# Fitting a minibinder to a Rhizobium DUF1476 protein

A phenylalanine stands out on one helix of the target, an aromatic ring in a stretch rich in charged side chains. Nearby, a second helix offers a mix of aliphatic and acidic residues. Together they form the site explored here, on a DUF1476 domain-containing protein from Rhizobium.

The target sequence, which may be one domain of the protein: MGIIDEREEALEKEYIMKLERSFHIRARRDRMLARWAAELIGRNDFDVYFDEVISAGLLTSGDEKVFKKVLSDLQYADLAIDAQTVREKMEQLLLEAVRSLDEAG

The starting minibinder, 78 residues long: SLIKKLLYEKMQSKVEEFKEEGEGWSKEEIIERRNDIAFLRITFIEVAKEEGPTEEDKEQAEEIKEDLDYLVEKFFNQ

The two are predicted to dock like this:
């Protein structure tokens, strides 16, 4: 067990921590997205809607299933909110999630 | 709620899949599956914060937590 093995273990742990951080950021973004969409739709059961959004994206790489779920719900509610608006909101909320996580620690 | 229960069922099903398939994973597969395990673990932490669920939901959540702890111990600490 040499110095190279210890460095490789440290690099692996750093990679895992960055990965977990990215998933925390994504979950924070999705919570804010769910709240934004639920308010527009008129749902007051925010935690339930957040669970629906998380379920739609569970174990998928990327944001497409979350995007499609939220867009579909907005369109079903007859809201004049197009795909570009949802994608822009998701980008805005991702940046906010980063700031929120950095402020929490 | 019914949605929380369905979400936990999806998580539990995936955790059981990892437990069964994990016995046969190569080192390369383990590295790839760490991403999925980490995602599931972090997602579980976030969805478990918000509710004082029924006793049934609490028992299901504890089972998922125990299984996720097992997967992390087995595959993240080679």
């Amino acid at each position: 067990m040499g110095i190279i093995d210890e460095r490789e273990e440290a690099l692996e742990k750093e990679y895992i921590m960055k990965l977990e951080r990215s998933f925390h950021i994504r979950a924070r973004r999705d919570r804010m997205l769910a709240r934004w969409a639920a308010e527009l739709i008129g749902r007051n059961d925010f935690d339930v809607y957040f669970d629906e959004v998380i379920s739609a994206g569970l174990l998928t790489s990327g944001d497409e299933k979350v995007f499609k779920k939220v867009l579909s719900d907005l369109q079903y509610a007859d809201l004049a909110i197009d795909a570009q608006t949802v994608r822009e909101k998701m980008e805005q909320l991702l940046l906010e999630a980063v700031r929120s996580l950095d402020e929490a620690g | 709620s019914l949605i929380k229960k369905l979400l936990y069922e999806k998580m539990q099903s995936k955790v059981e899949e990892f437990k069964e398939e994990g016995e046969g994973w190569s080192k390369e597969e383990i590295i790839e599956r760490r991403n999925d395990i980490a995602f599931l673990r972090i997602t579980f932490i976030e969805v478990a914060k918000e509710e004082g669920p029924t006793e049934e939901d609490k028992e299901q959540a504890e089972e998922i937590k125990e299984d996720l702890d097992y997967l992390v111990e087995k595959f993240f600490n080679q």

All structures and binding effects described here are computed, and none is measured.

That phenylalanine is the target's F23. The binder's second helix lies against it, while the first runs past target D51, I54 and S55. Each step mutates the baseline, meaning the best design so far.

## The contacts from target V48 to T60

Step 1, L40W, is predicted to be strongly damaging. L40, on the binder's second helix, rests against target L58, and with tryptophan there the complex can no longer be modelled reliably. The large indole probably does not fit where the leucines meet.

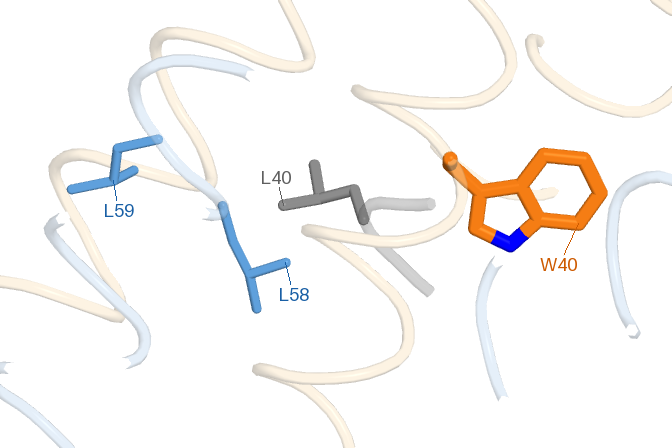
L40W beside target L58 and L59, with the old side chain in gray, the new one in orange and target residues in blue. These views use one predicted model apiece and draw its polar contacts as dashes; the discussion ignores those that don't recur across predictions.

Step 2, I3H, is predicted to be strongly advantageous and becomes the baseline. Near the start of the binder's first helix, isoleucine touches target V48, D51 and E52, while histidine keeps only V48 and D51. A polar ring may suit these acidic surroundings in this pose. The benefit could also arise elsewhere, since binder T43 now meets target I54 and binder V47 meets target F50.

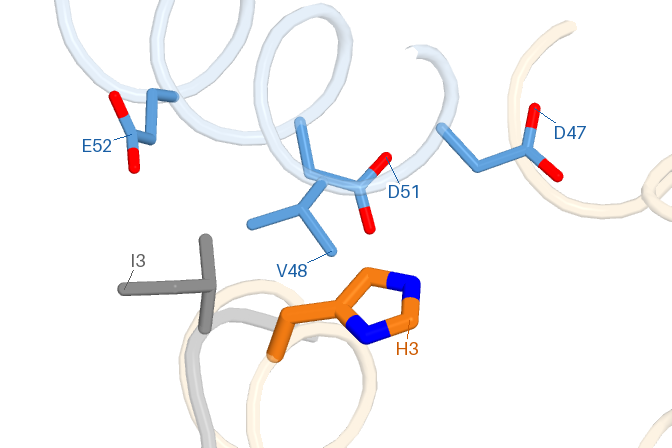
I3H among target D47, V48, D51 and E52.

Step 3 combines D36S and T43F, and the pair is predicted to be severely damaging. On the binder's second helix, D36 touches target L59 and hydrogen bonds to the loop residue T60, while T43 sits against target I54. The variant has no dependable placement. Serine may fall short of the loop, or phenylalanine may crowd the interface, but the effects cannot be separated.

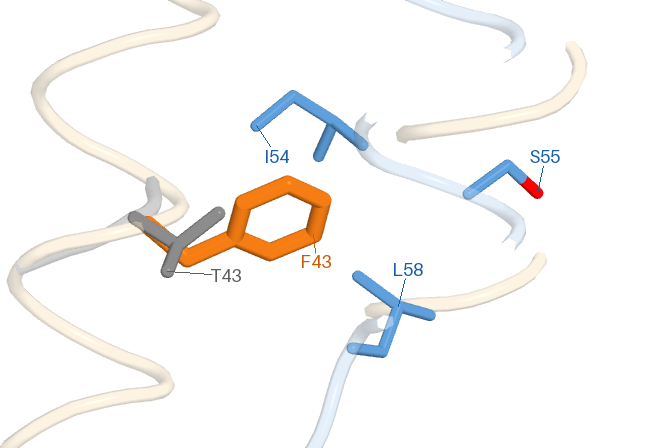
T43F near target I54, S55 and L58, with the variant laid onto the earlier design's pose.

In step 4, H3W is predicted to be highly damaging. The histidine lies against target V48 and D51, whereas tryptophan leaves the binding arrangement uncertain. Isoleucine and histidine both fit here, so excess bulk is a reasonable guess.

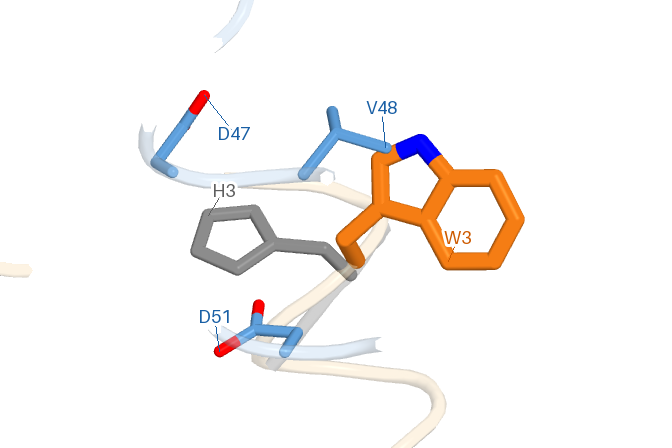
H3W next to target D47, V48 and D51.

L7Q, in step 5, is predicted to be strongly damaging. From the binder's first helix, L7 reaches target D51, I54 and S55. The glutamine variant yields no trustworthy complex, perhaps because a polar amide is a poor partner for the hydrocarbon side chain of I54.

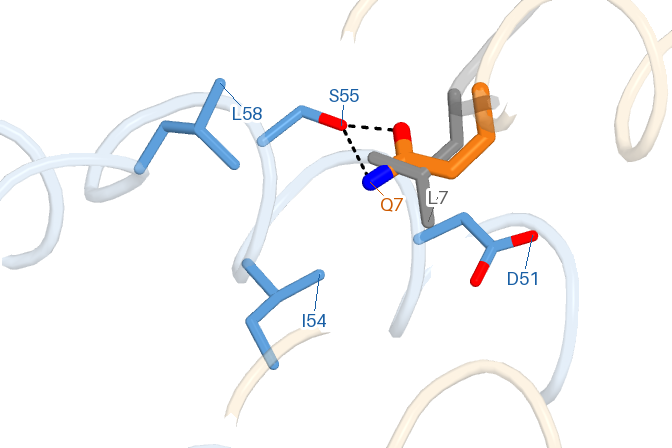
L7Q facing target D51, I54, S55 and L58.

## Across the two target helices

Step 6 brings F39D with Q78H, a combination predicted to be severely damaging. Binder F39 spans the site, touching target F23 and R26 on one side and L58, L59 and T60 on the other. Q78, the binder's last residue, has no lasting target contact. With no reliable structure for the variant the cause is an inference, but trading that broad ring for a small, charged group is the likelier one.

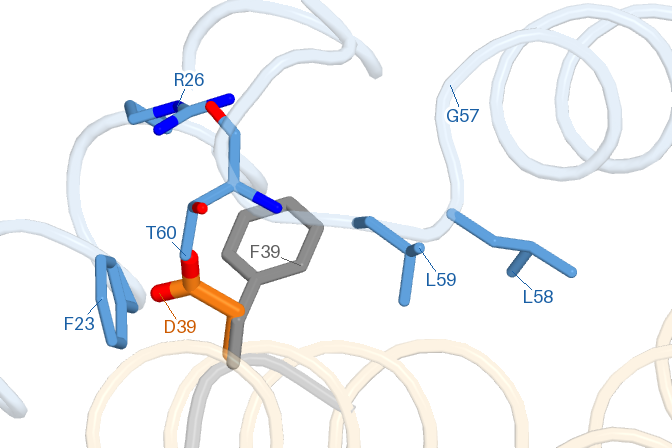
F39D near target F23, R26, L58, L59 and T60, with the variant superimposed on the earlier pose.

Together, L7A and I45N are predicted to be damaging in step 7. Alanine gives up leucine's packing and instead makes backbone hydrogen bonds with target D51 and S55. Binder I45 only grazes target H24, and asparagine finds no steady partner. Binder L6 gains contacts, but salt bridges from binder K4 to target D51 and from binder R41 to target E20 disappear. The first helix may be resettling around a smaller side chain, though either mutation could contribute.

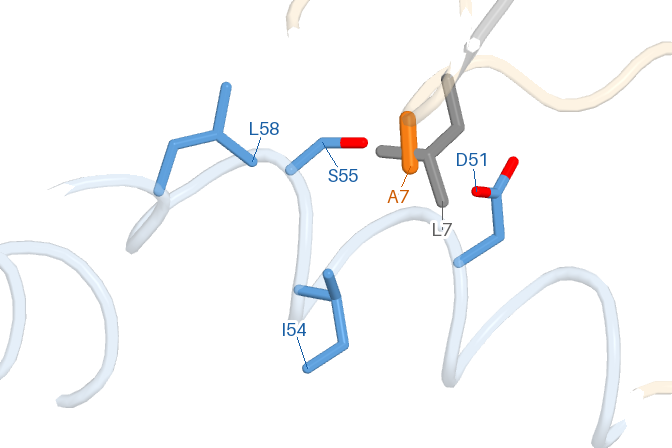
L7A opposite target D51, I54, S55 and L58.

Step 8, F39Y, is predicted to be tolerated, with no real gain, so the baseline keeps phenylalanine. Tyrosine touches the same target residues, F23, R26, L58, L59 and T60, although binder E46 loses its hydrogen bond to target H24. The shared six-membered ring appears to do the work, with room for an added hydroxyl.

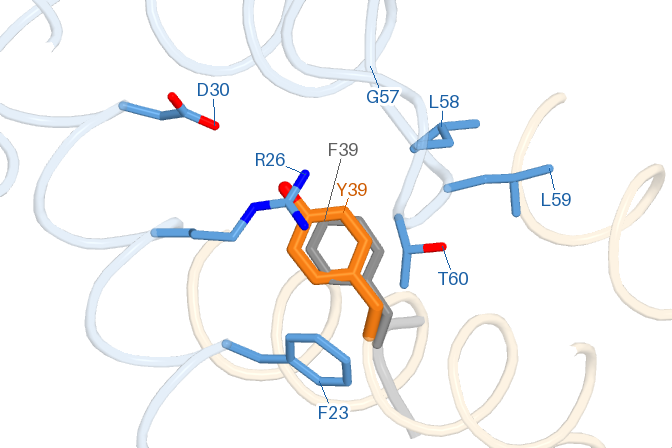
F39Y with target F23, R26, D30 and G57 through T60.

## The margins and the T60 loop

V15I is predicted to be neutral in step 9 and is not kept. Neither side chain at this position on the binder's first helix makes steady contact with the target, which probably explains why an extra carbon matters so little.

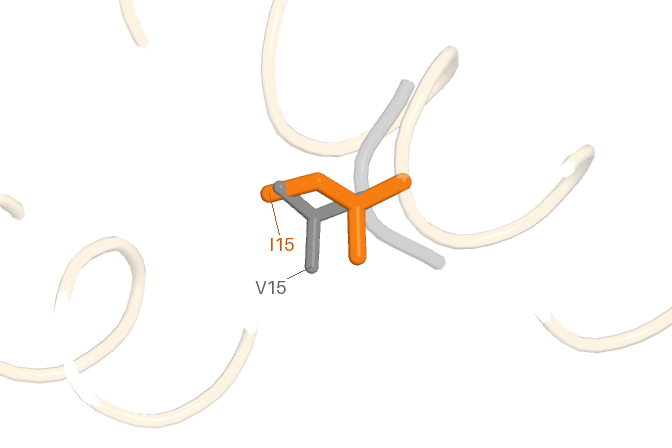
V15I on the binder, with no target residue close enough to draw.

Step 10 pairs D36S with T43L and is predicted to be strongly damaging. The mutations alter the binder's links to target L59 and T60 and to target I54, respectively, and no convincing complex emerges. Steps 3 and 10 share both the serine and a larger residue at position 43, so either feature could be responsible.

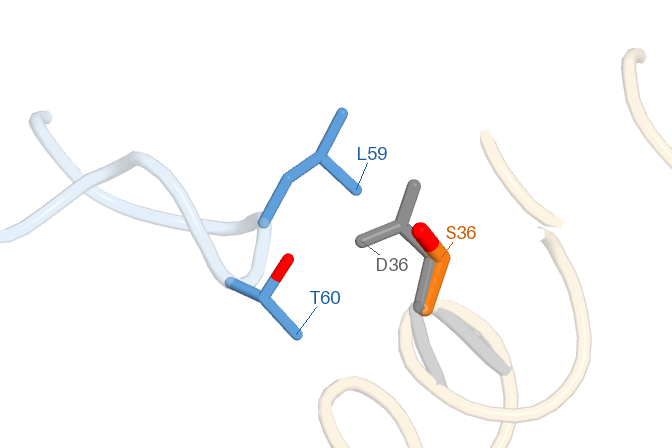
D36S beside target L59 and T60, with the variant placed on the earlier design's pose.

In step 11, R34S is predicted to be tolerated, leaving the baseline unchanged. Serine removes a salt bridge from the binder's second helix to target E12, and binder F76 also loses touch with target I16. These outlying contacts seem dispensable, as salt bridges exposed to water often are.

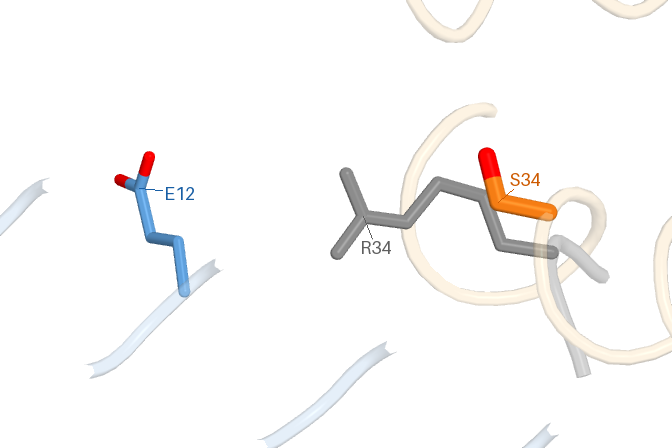
R34S near target E12.

## From target H24 across to the loop

Step 12, I42Q, is predicted to be neutral and is not carried forward. Like isoleucine, glutamine lies along target E20, F23 and H24, and it adds a hydrogen bond to H24. This partly polar patch seems to accept either chemistry. Elsewhere, binder E46 gains contact with target R28 and F50, while binder D36 lets go of target L59 and T60.

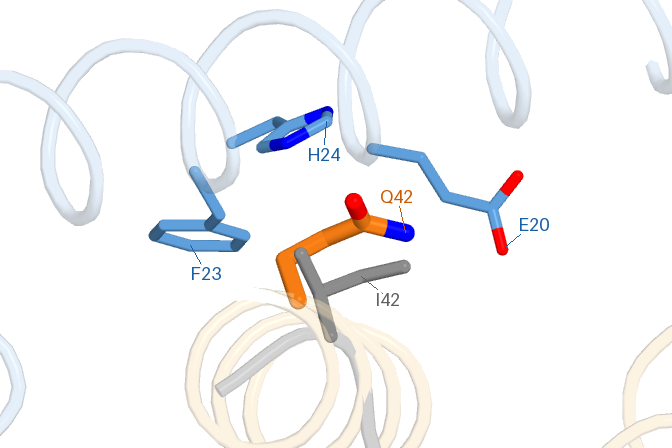
I42Q against target E20, F23 and H24.

The pairing of K14Q and F39H in step 13 is predicted to be highly damaging, and the binder's position becomes uncertain. Binder K14 merely brushes target L59, whereas F39 bridges from target F23 to L58 and its neighbours. Suspicion therefore falls on histidine, which is smaller and more polar than phenylalanine or tyrosine, although it is not tested alone.

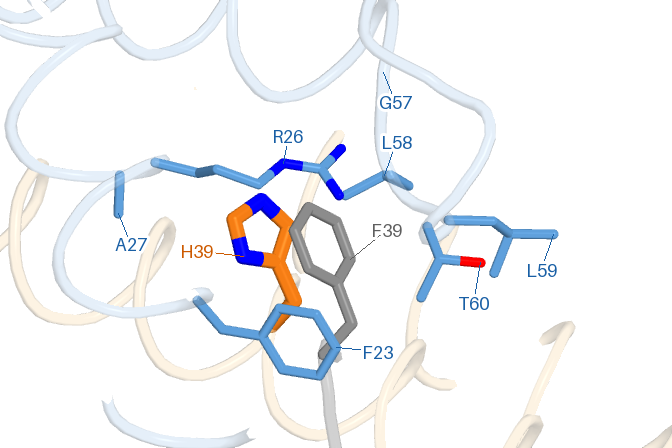
F39H near target F23, R26, A27 and G57 through T60, with the variant overlaid on the earlier pose.

Step 14, D36Q, is predicted to be strongly advantageous, and it joins H3 in the baseline. Aspartate touches target L59 and hydrogen bonds to T60, yet glutamine has no steady target contact at all. Binder K10 picks up target L59 as binder F39 loses it, and binder T43 loses target I54. These contacts do not explain the gain. One possibility is that holding a negative charge at the interface costs more than its hydrogen bonds repay. Serine also removes that charge, so this reading would put the damage in steps 3 and 10 down to position 43.

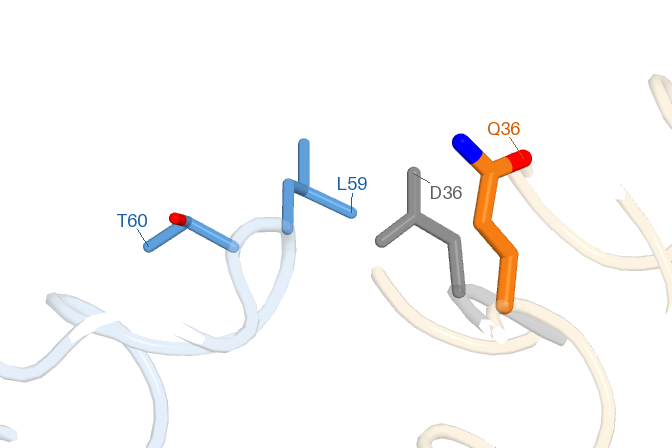
D36Q alongside target L59 and T60.

## The charged rim and the F50 patch

L7R, in step 15, is predicted to be severely damaging. Arginine could in principle pair with target D51, but it replaces a leucine that also lies against target I54, and no credible binding arrangement results. With the glutamine and alanine variants, this suggests that the baseline's pose needs a medium-sized hydrophobic side chain at binder position 7.

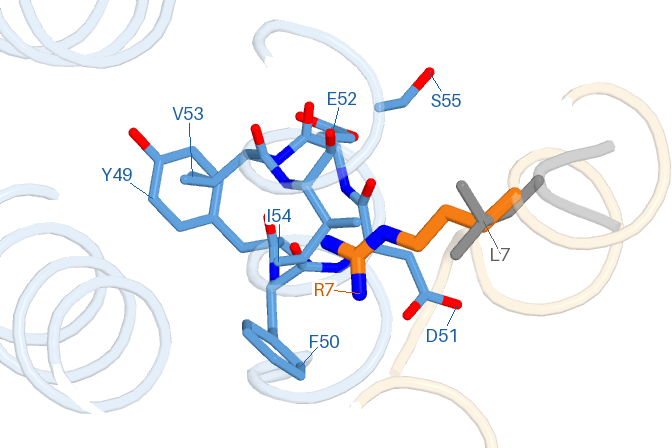
L7R beside target Y49 through S55, with the variant laid onto the earlier pose.

Step 16, R41H, is predicted to be tolerated but brings no improvement, so arginine stays. The salt bridge from the binder's second helix to target E20 is lost, and histidine finds no replacement. The binder also shifts: its H3 moves from target V48 to D47 and F50, and its L6 meets target D51 as its K4 and L7 disengage from that residue. The site apparently allows more than one comparable seating.

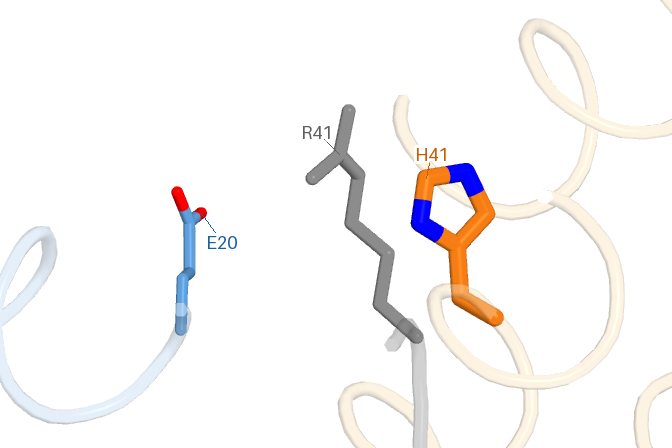
R41H near target E20.

In step 17, H3I and T43V together are predicted to be advantageous, and both enter the baseline. The pose shifts. Where histidine touched target V48, the restored isoleucine lies against D47, F50 and D51, with a backbone hydrogen bond to D47. Where threonine touched target L58, valine meets A27, F50 and I54. Binder L6 and K10 now engage target D51 in place of K4 and L7, and L7 also leaves target I54.

Valine is about the size of threonine, with a methyl in place of the hydroxyl, so it plausibly suits this nonpolar patch without crowding it. Isoleucine may in turn suit its new place beside target F50, which would reconcile this result with step 2. Neither mutation is isolated here, so the credit belongs to the pair.

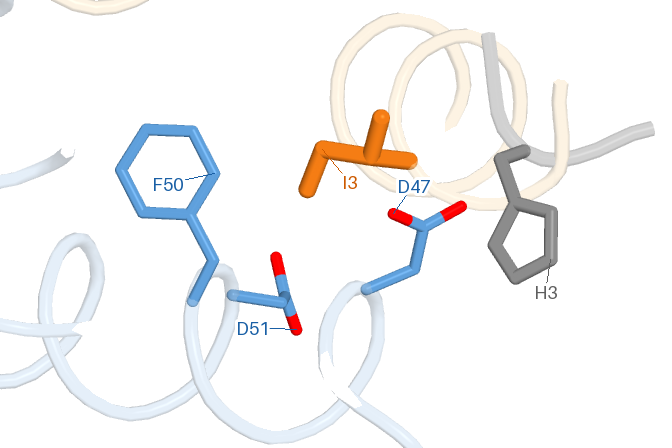
H3I with target D47, F50 and D51, showing the old binder laid onto the new pose.

Step 18 combines L6R and E50L, which are predicted to be neutral overall and are not kept. Arginine at binder position 6 preserves the contact with target D51 and adds a salt bridge. Leucine at binder position 50 still touches target R31 but gives up glutamate's salt bridge to it. The gain and loss may cancel, or both may be minor.

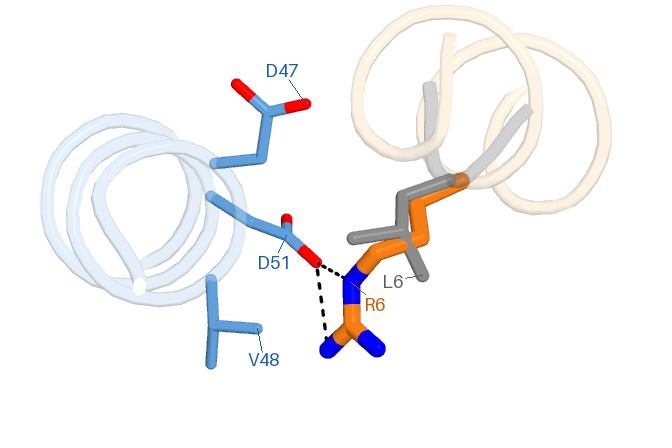
L6R next to target D47, V48 and D51.

## What this target wants from a binder

The best design overall comes from step 17: SLIKKLLYEKMQSKVEEFKEEGEGWSKEEIIERRNQIAFLRIVFIEVAKEEGPTEEDKEQAEEIKEDLDYLVEKFFNQ

It is predicted to be a large improvement on the start, with a confidently modelled interface. Because position 3 returns to isoleucine, only D36Q and T43V distinguish the two sequences.

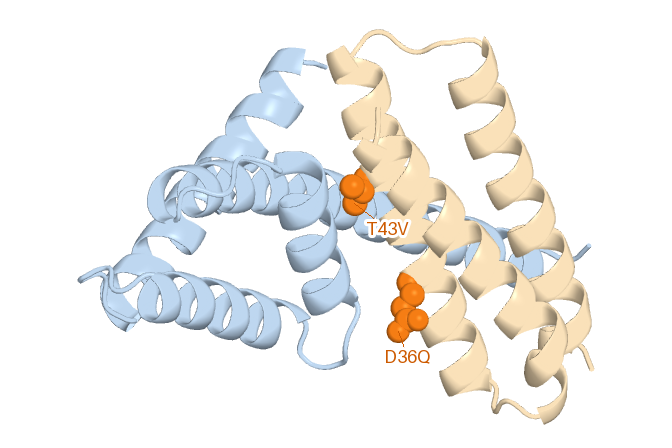
The whole final complex, with the target in pale blue, the binder in pale orange and side chains that differ from the start as orange spheres.

The predictions favor a closely fitted hydrophobic centre on the binder's second helix. Position 39 suits phenylalanine or tyrosine, and in the final model its ring touches target F23, R26, A27, I54 and L58. Beside it, leucine at 40 meets target L58, and a compact valine at 43 reaches target A27, F50 and I54. At binder position 36, glutamine is favored over aspartate and ends up hydrogen bonding to the backbone of target L58. Position 42 accepts isoleucine or glutamine against target F23 and H24.

On the binder's first helix, preferences appear to depend on the pose. The earlier seating favors histidine at 3 and leucine at 7, while the final one uses I3, L6 and K10 around target D51. On the rim, binder E46 and E50 pair with target R28 and R31, though individual salt bridges can be expendable, as those from binder R34 and R41 are.

The predictions argue against tryptophan at binder positions 3 and 40, and against glutamine or arginine at 7 while it faces target I54. With less certainty, since these come from paired mutations, they also disfavor alanine at 7, aspartate or histidine at 39, and phenylalanine or leucine at 43 alongside serine at 36.